The target is a DUF1871 domain-containing protein from Bacillota.

Target sequence: MIKMDVRKIINQWDPYSLFPYAPENEYETEIKKIESFVSRNNVKTDLSEFIESIFDFEDISEDKKTLDDIVEKILLV

Starting antibody Fv, numbered sequentially along each chain: VH: EVQLVESGGGLVQPGGSLRLSCAASGFTSIRRYIHWVRQAPGKGLEWVASIILKDGRTYYADSVKGRFTISADTSKNTAYLQMNSLRAEDTAVYYCARLRGRRFAYWGQGTLVTVSS VL: DIQMTQSPSSLSASVGDRVTITCRASQRNIDNRGLAWYQQKPGKAPKLLIYSASTLASGVPSRFSGSRSGTDFTLTISSLQPEDFATYYCQQYDYSSGVTFGQGTKVEIK

Here is the predicted structure of the unmutated complex.
Amino acid sequence: MIKMDVRKIINQWDPYSLFPYAPENEYETEIKKIESFVSRNNVKTDLSEFIESIFDFEDISEDKKTLDDIVEKILLV
Amino acid sequence: EVQLVESGGGLVQPGGSLRLSCAASGFTSIRRYIHWVRQAPGKGLEWVASIILKDGRTYYADSVKGRFTISADTSKNTAYLQMNSLRAEDTAVYYCARLRGRRFAYWGQGTLVTVSS
Amino acid sequence: DIQMTQSPSSLSASVGDRVTITCRASQRNIDNRGLAWYQQKPGKAPKLLIYSASTLASGVPSRFSGSRSGTDFTLTISSLQPEDFATYYCQQYDYSSGVTFGQGTKVEIK
Repeated sequence: MIKMDVRKIINQWDPYSLFPYAPENEYETEIKKIESFVSRNNVKTDLSEFIESIFDFEDISEDKKTLDDIVEKILLV
Repeated sequence: EVQLVESGGGLVQPGGSLRLSCAASGFTSIRRYIHWVRQAPGKGLEWVASIILKDGRTYYADSVKGRFTISADTSKNTAYLQMNSLRAEDTAVYYCARLRGRRFAYWGQGTLVTVSS
Repeated sequence: DIQMTQSPSSLSASVGDRVTITCRASQRNIDNRGLAWYQQKPGKAPKLLIYSASTLASGVPSRFSGSRSGTDFTLTISSLQPEDFATYYCQQYDYSSGVTFGQGTKVEIK
């Protein structure tokens, strides 16, 4: 199984649309928080709520499919 | 209901300056970031600048770097685009817009900037 | 950089017609999540219709649909209504190349 790391997943997702203009380490704080969280908790709904809390989504209902895809990718790491 | 309202457009000579405003209403703030997108007459849409309100980082299209400055005043729920050294090719309707993910889900009505001698 | 070539540049159609607009990307390796369609009426801001290639935005009538086949992204209006006469733009947003809009397709009443 080829592992994708959390950094690759979050940077490719780019939820704030910062790239290509921002340096590649713009999400480093969020990435480290997610890495710490999943080392302790691998429950899909808990990770989904955690990601929502650190990325400050205003209306998650329209982005739910995207968030579900991202959470599933992270849990496969 | 979310509304974004641009103002400050007008006629200006080449080399002149204008400041555009984008006032937000119907949501708590422009807390994340705001984007400016412009549309020259009869042309398509072009991204111009973005600001991330959390830490104040700003980003610019190459065509406007060094001439335009984006800023915001969160106490007034307002974003600004300071445009200096204006050129004829800057003639456009300027929209403020807000992203959700990789899509512009919220747009203002636009303000016309005409750069002409 | 990813280029988005939109066709046709204009078309004339009657109420009730099926309308298809195509946007072609210059490369195949494109994330669907960055694909969107907008409607713009004269003097108005663009309005989001479709995002993530095929998902309808909130409040958009079901006669609008989006699809992808390879490098071709298609907006379809199954039965054109009087309020659908407008200009339509595709968008690609890519992590490495940023935002590119198509040049637009004007849909006019026949």

All structures and binding outcomes here are computed predictions, untested by experiment.

Problem: Heavy Lys54 has no steady target contact, while the backbone of heavy Gly101 hydrogen-bonds to target Ser17. What do heavy K54Y and G101K do?

Solution: Predicted binding is weaker, so the starting design remains the parent sequence. No reliable pose emerges. A lysine may crowd the close approach that glycine allows.

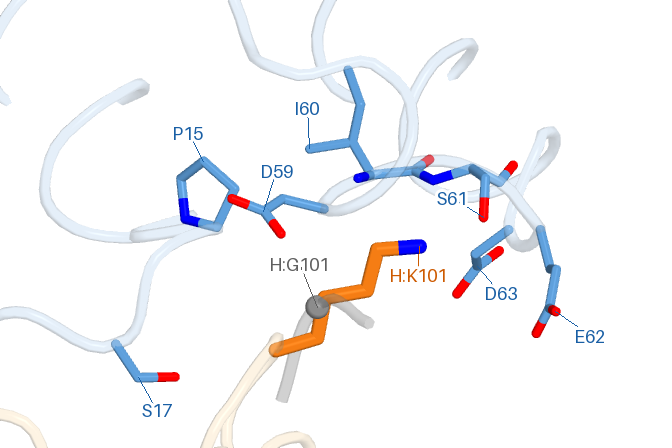
Heavy G101K near target Ser17 and Glu62, with the old residue gray, the new one orange and the target blue. The close-ups each come from a single predicted structure, whose polar contacts are dashed; the text counts only contacts that most of the models share.

Problem: Heavy Tyr33 rests against target Tyr16, light Tyr95 against target Asn11, Gln12 and Phe19, and light Ser96 grazes target Pro20. How does heavy Y33L fare with light Y95L and S96Y?

Solution: The modelled interaction gets stronger, and this variant becomes the parent sequence. Heavy Leu33 meets target Leu18 and Tyr21, light Leu95 meets target Gln12 and Asp14, and light Tyr96 still only grazes the proline. Heavy Arg31 gains a salt bridge to target Glu26, while heavy His35 and Arg102 settle against target Tyr21 and Asp14, respectively. Leucine plausibly suits the hydrophobic patch around target Leu18, though the mutations share the credit.

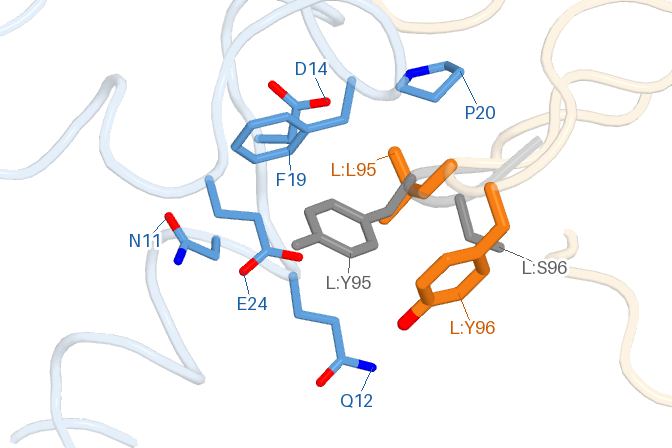
Light Y95L and S96Y beside target Gln12, Asp14, Phe19 and Pro20.

Problem: Heavy Arg31 pairs with target Glu26 and Glu30, heavy Arg100 with target Asp59 and Glu62, and heavy Arg103 also with target Glu62. What follows from heavy R31G, R100S and R103S?

Solution: This is a poorer predicted binder and is dropped. Its placement is uncertain, probably because glycine and serine cannot replace those salt bridges.

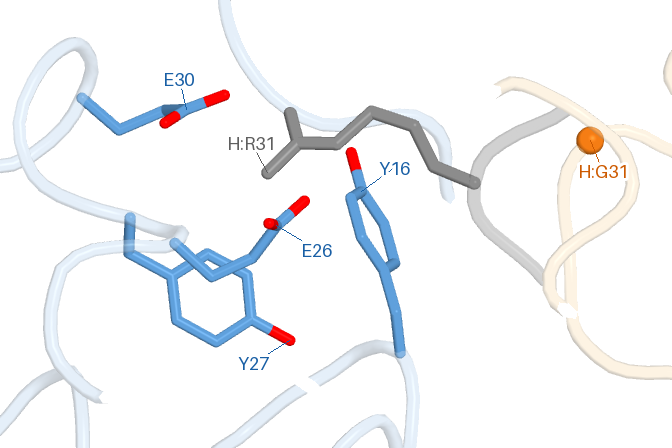
Heavy R31G overlaid on the parent pose, near target Tyr16, Glu26 and Glu30.

Problem: Heavy Leu33 contacts target Leu18 and Tyr21, heavy Ile52 contacts target Leu18 and Ala22, and light Tyr96 brushes target Pro20. What about heavy L33H and I52L with light Y96S?

Solution: The combination is computed to be unfavorable, and the parent sequence stays. Heavy His33 and light Ser96 keep the same partners, but heavy Leu52 hardly reaches target Leu18, and heavy His35 loses target Tyr21. Looser hydrophobic packing is a likely cause.

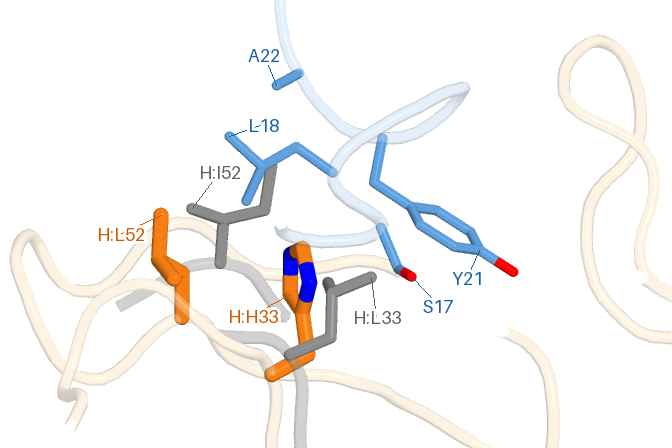
Heavy L33H and I52L beside target Leu18, Tyr21 and Ala22.

Problem: Heavy Leu99 skims target Ser17 and Glu58, and heavy Tyr106 has no steady contact. Heavy Arg102 pairs with target Asp14 and hydrogen-bonds to target Trp13, Asp14 and Ser17. How do heavy L99K, R102L and Y106R fare?

Solution: The modelled interaction gets weaker, so none is kept. No dependable pose results. Positive charge added elsewhere apparently cannot replace the arginine's polar network.

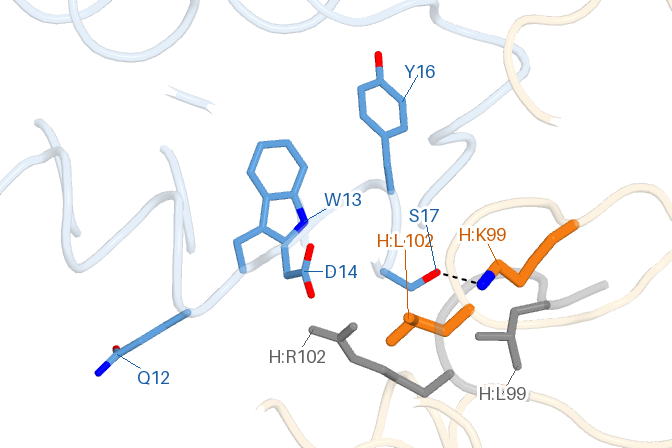
Heavy R102L and L99K near target Trp13, Asp14 and Ser17.

Problem: Heavy Arg32 lies against target Tyr16 and hydrogen-bonds to the backbone of target Asp56, while heavy Leu33 covers target Leu18 and Tyr21. What happens with heavy R32H and L33Y?

Solution: Predicted binding is weaker, leaving the parent sequence in place. The new contacts are unresolved, but histidine, shorter and mostly neutral, may fail to reproduce the arginine's interactions.

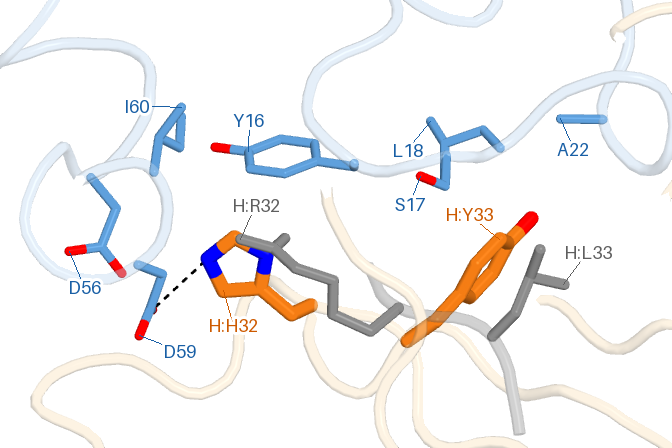
Heavy R32H and L33Y near target Tyr16, Leu18 and Asp56.

Problem: Heavy Arg31 pairs with target Glu26 and Glu30, heavy Gly101 bonds to target Ser17, and heavy Arg102 engages target Trp13, Asp14 and Ser17. Where do heavy R31K, G101D and R102V lead?

Solution: The variant is a far poorer predicted binder, with no settled pose, and is discarded. Removing a positive charge and adding a negative one probably suits this acidic surface badly.

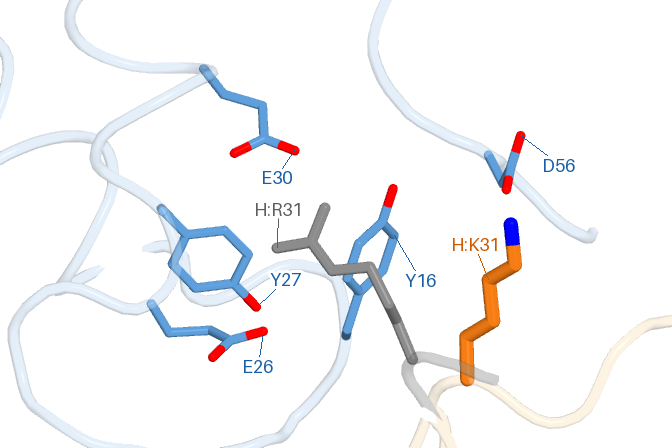
Heavy R31K overlaid on the parent pose, near target Tyr16, Glu26 and Glu30.

Problem: Heavy Arg98 forms a salt bridge with target Glu58, and light Ser97 brushes target Pro20. What do heavy R98K and light S97N change?

Solution: The pair is computed to be favorable and enters the parent sequence. Both new residues keep the old contacts, while light Arg33 stops packing against target Trp13. The contacts do not explain the gain.

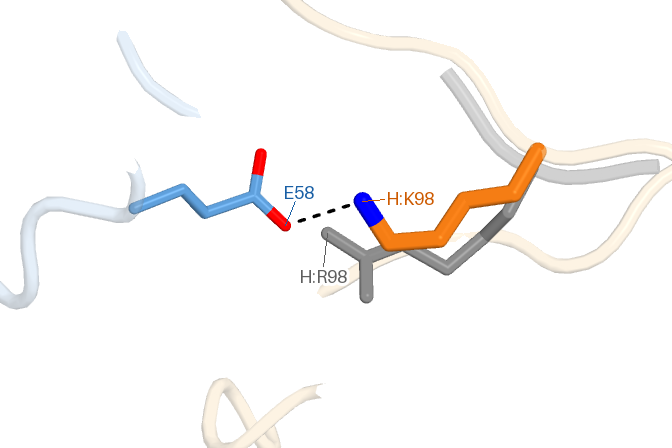
Heavy R98K beside target Glu58.

Problem: Heavy Arg31 engages target Tyr16, Glu26 and Glu30, light Leu95 contacts target Gln12 and Asp14, and light Tyr96 grazes target Pro20. What about heavy R31K with light L95N and Y96F?

Solution: Predicted binding is much weaker, and the parent sequence stands. Heavy Lys31 loses both the salt bridge and the backbone hydrogen bond to target Glu26. Light Asn95 bonds to the backbone of target Asn11 and Gln12 and contacts target Phe19, light Phe96 still grazes the proline, and light Tyr93 gains target Tyr21. Arginine's branched tip may span two acids better than lysine can, though that mutation is not isolated.

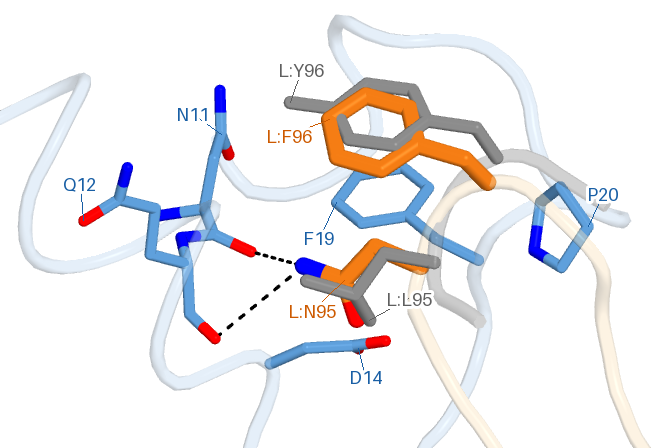
Light L95N and Y96F near target Asn11, Gln12, Phe19 and Pro20.

Problem: Light Arg33 hydrogen-bonds to the backbone of target Gln12 and Trp13, and light Gly98 skims target Pro20 and Tyr21. How do light R33I and G98Y fare?

Solution: The modelled interaction gets far weaker, and neither is kept. The pose is unclear, but isoleucine's side chain cannot donate hydrogen bonds, and tyrosine may not fit the glycine's space.

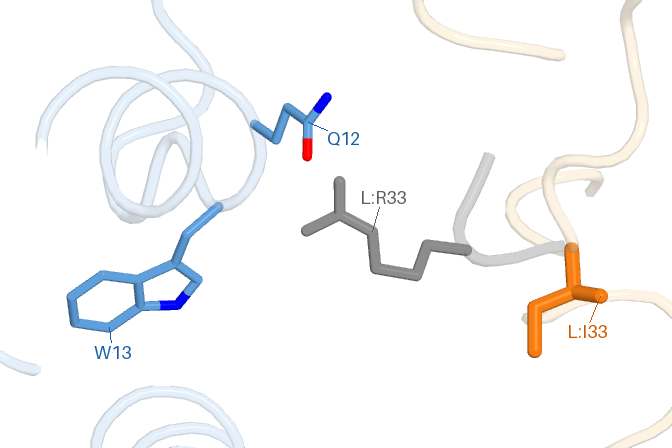
Light R33I overlaid on the parent pose, beside target Gln12 and Trp13.

Problem: Heavy Ser29 hydrogen-bonds to target Asp56, heavy Arg100 pairs with target Asp59 and Glu62, and light Gly98 borders target Pro20 and Tyr21. What follows from heavy S29K and R100Y with light G98S?

Solution: This set is computed to be strongly unfavorable and is dropped. Without a trustworthy pose, lost salt bridges and crowding at light position 98 remain possible explanations.

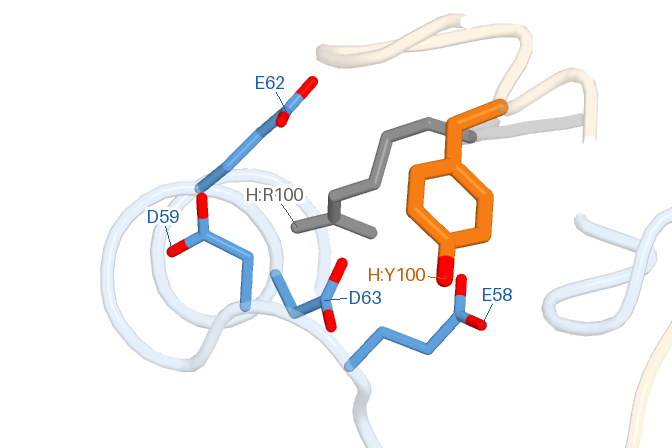
Heavy R100Y overlaid on the parent pose, near target Asp59 and Glu62.

Problem: Heavy Ile30 brushes target Asp56, heavy Arg100 pairs with target Asp59 and Glu62, and light Tyr93 packs against and hydrogen-bonds to target Ser17 and Phe19. What happens with heavy I30T and R100K plus light Y93L?

Solution: The variant is a better predicted binder and becomes the parent sequence. Heavy Thr30 has no steady contact, heavy Lys100 keeps only target Asp59, and light Leu93 just skims target Phe19, Pro20 and Tyr21. Heavy Arg102 trades its backbone bonds to target Trp13 and Asp14, and its packing against the latter, for a bond to the backbone of target Phe19. The smaller leucine may permit this rearrangement, but the contacts do not clearly explain the improvement.

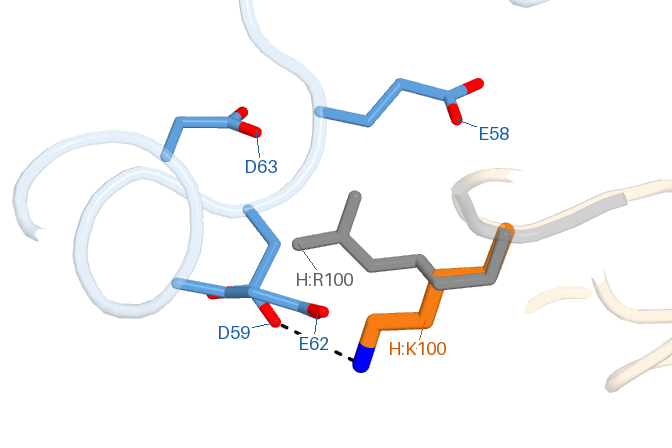
Heavy R100K near target Glu58, Asp59 and Glu62.

Problem: Heavy Leu33 contacts target Leu18 and Tyr21, heavy Lys98 pairs with target Glu58, and light Asn97 grazes target Pro20. What does heavy L33F do alongside the reversions heavy K98R and light N97S?

Solution: Predicted binding is weaker, so the parent sequence holds. The mutated positions keep their partners. Heavy Tyr59, Leu99 and Arg102 gain contacts with target Tyr21, Ser17 and Gln12, respectively. However, heavy Arg102 loses its salt bridge to target Asp14 and its bond to target Phe19, and light Arg33 loses its bond to target Trp13. These losses may outweigh the gains.

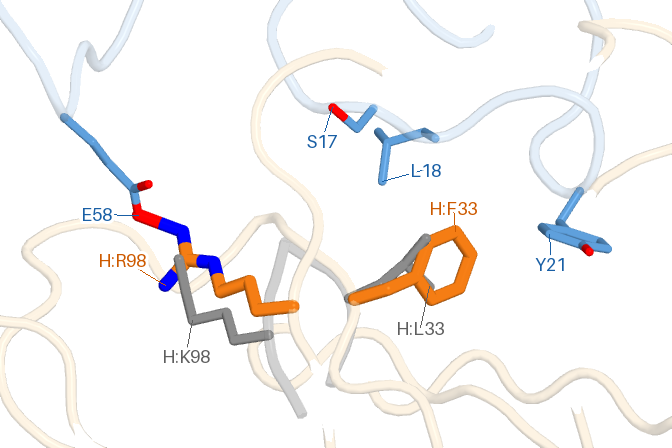
Heavy L33F and K98R near target Leu18, Tyr21 and Glu58.

Problem: Heavy Arg57 forms a salt bridge with target Glu26, while light Tyr96 and Asn97 brush target Pro20. Where does heavy R57I lead with light Y96I and N97I?

Solution: The modelled interaction gets much weaker, and the variant is set aside. It cannot be placed reliably, perhaps because isoleucine offers the glutamate no countercharge.

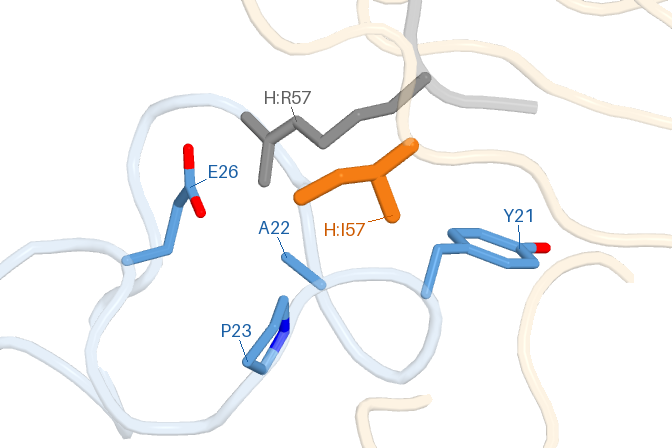
Heavy R57I near target Ala22, Pro23 and Glu26.

Problem: Heavy Arg57 pairs with target Glu26, light Leu93 skims target Phe19, Pro20 and Tyr21, and light Leu95 contacts target Gln12, Asp14 and Phe19. What about heavy R57Y with light L93M and L95F?

Solution: This far poorer predicted binder is not kept, and its pose is unresolved. Both variants lacking heavy Arg57 suffer greatly, suggesting that its salt bridge matters, although each also alters the light chain.

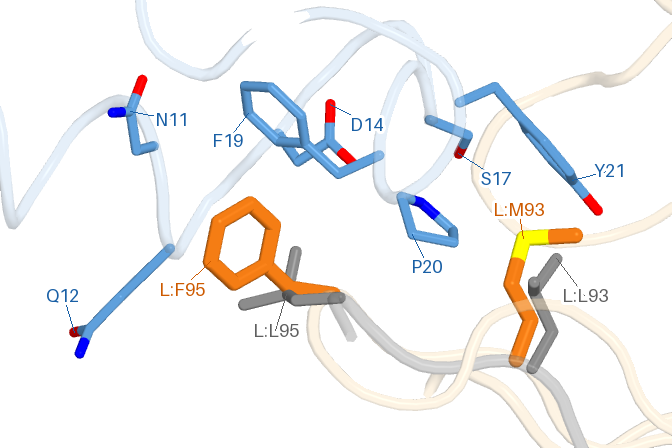
Light L93M and L95F near target Gln12, Asp14, Phe19 and Tyr21.

The best design overall carries heavy I30T, Y33L, R98K and R100K with light Y93L, Y95L, S96Y and S97N. It is a far better predicted binder than the start, with a moderately confident interface.

Final sequence: VH: EVQLVESGGGLVQPGGSLRLSCAASGFTSTRRLIHWVRQAPGKGLEWVASIILKDGRTYYADSVKGRFTISADTSKNTAYLQMNSLRAEDTAVYYCAKLKGRRFAYWGQGTLVTVSS VL: DIQMTQSPSSLSASVGDRVTITCRASQRNIDNRGLAWYQQKPGKAPKLLIYSASTLASGVPSRFSGSRSGTDFTLTISSLQPEDFATYYCQQLDLYNGVTFGQGTKVEIK

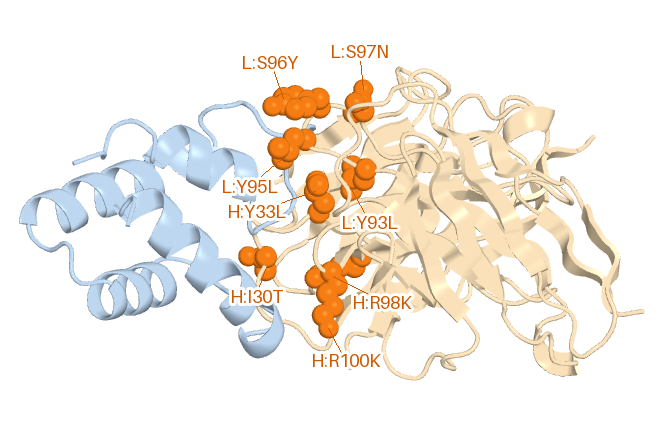
The final complex, with the target pale blue, the binder pale orange and side chains that differ from the start as orange spheres.

What does this target want? The predictions favor positive side chains facing its acids: heavy Arg31 and Arg57 at target Glu26, heavy Arg32 and Lys98 at target Glu58, heavy Lys100 at target Asp59, heavy Arg102 at target Asp14, and heavy Arg103 at target Glu62. Lysine serves at heavy positions 98 and 100, whereas arginine appears preferable at heavy 31, where it also reaches target Glu30.

They also favor hydrophobic cover for target Leu18 and Tyr21 from heavy Leu33, Trp47, Ile52 and Tyr59, with light Leu95 against target Phe19. Heavy Ser29, light Arg33 and the backbones of heavy Gly101 and light Val99 supply hydrogen bonds.

Because the mutations come in groups, individual preferences remain inferences. Within that limit, the predictions argue against neutralizing the interface's positive residues, replacing heavy Leu33 with a ring, or enlarging heavy Gly101 or light Gly98.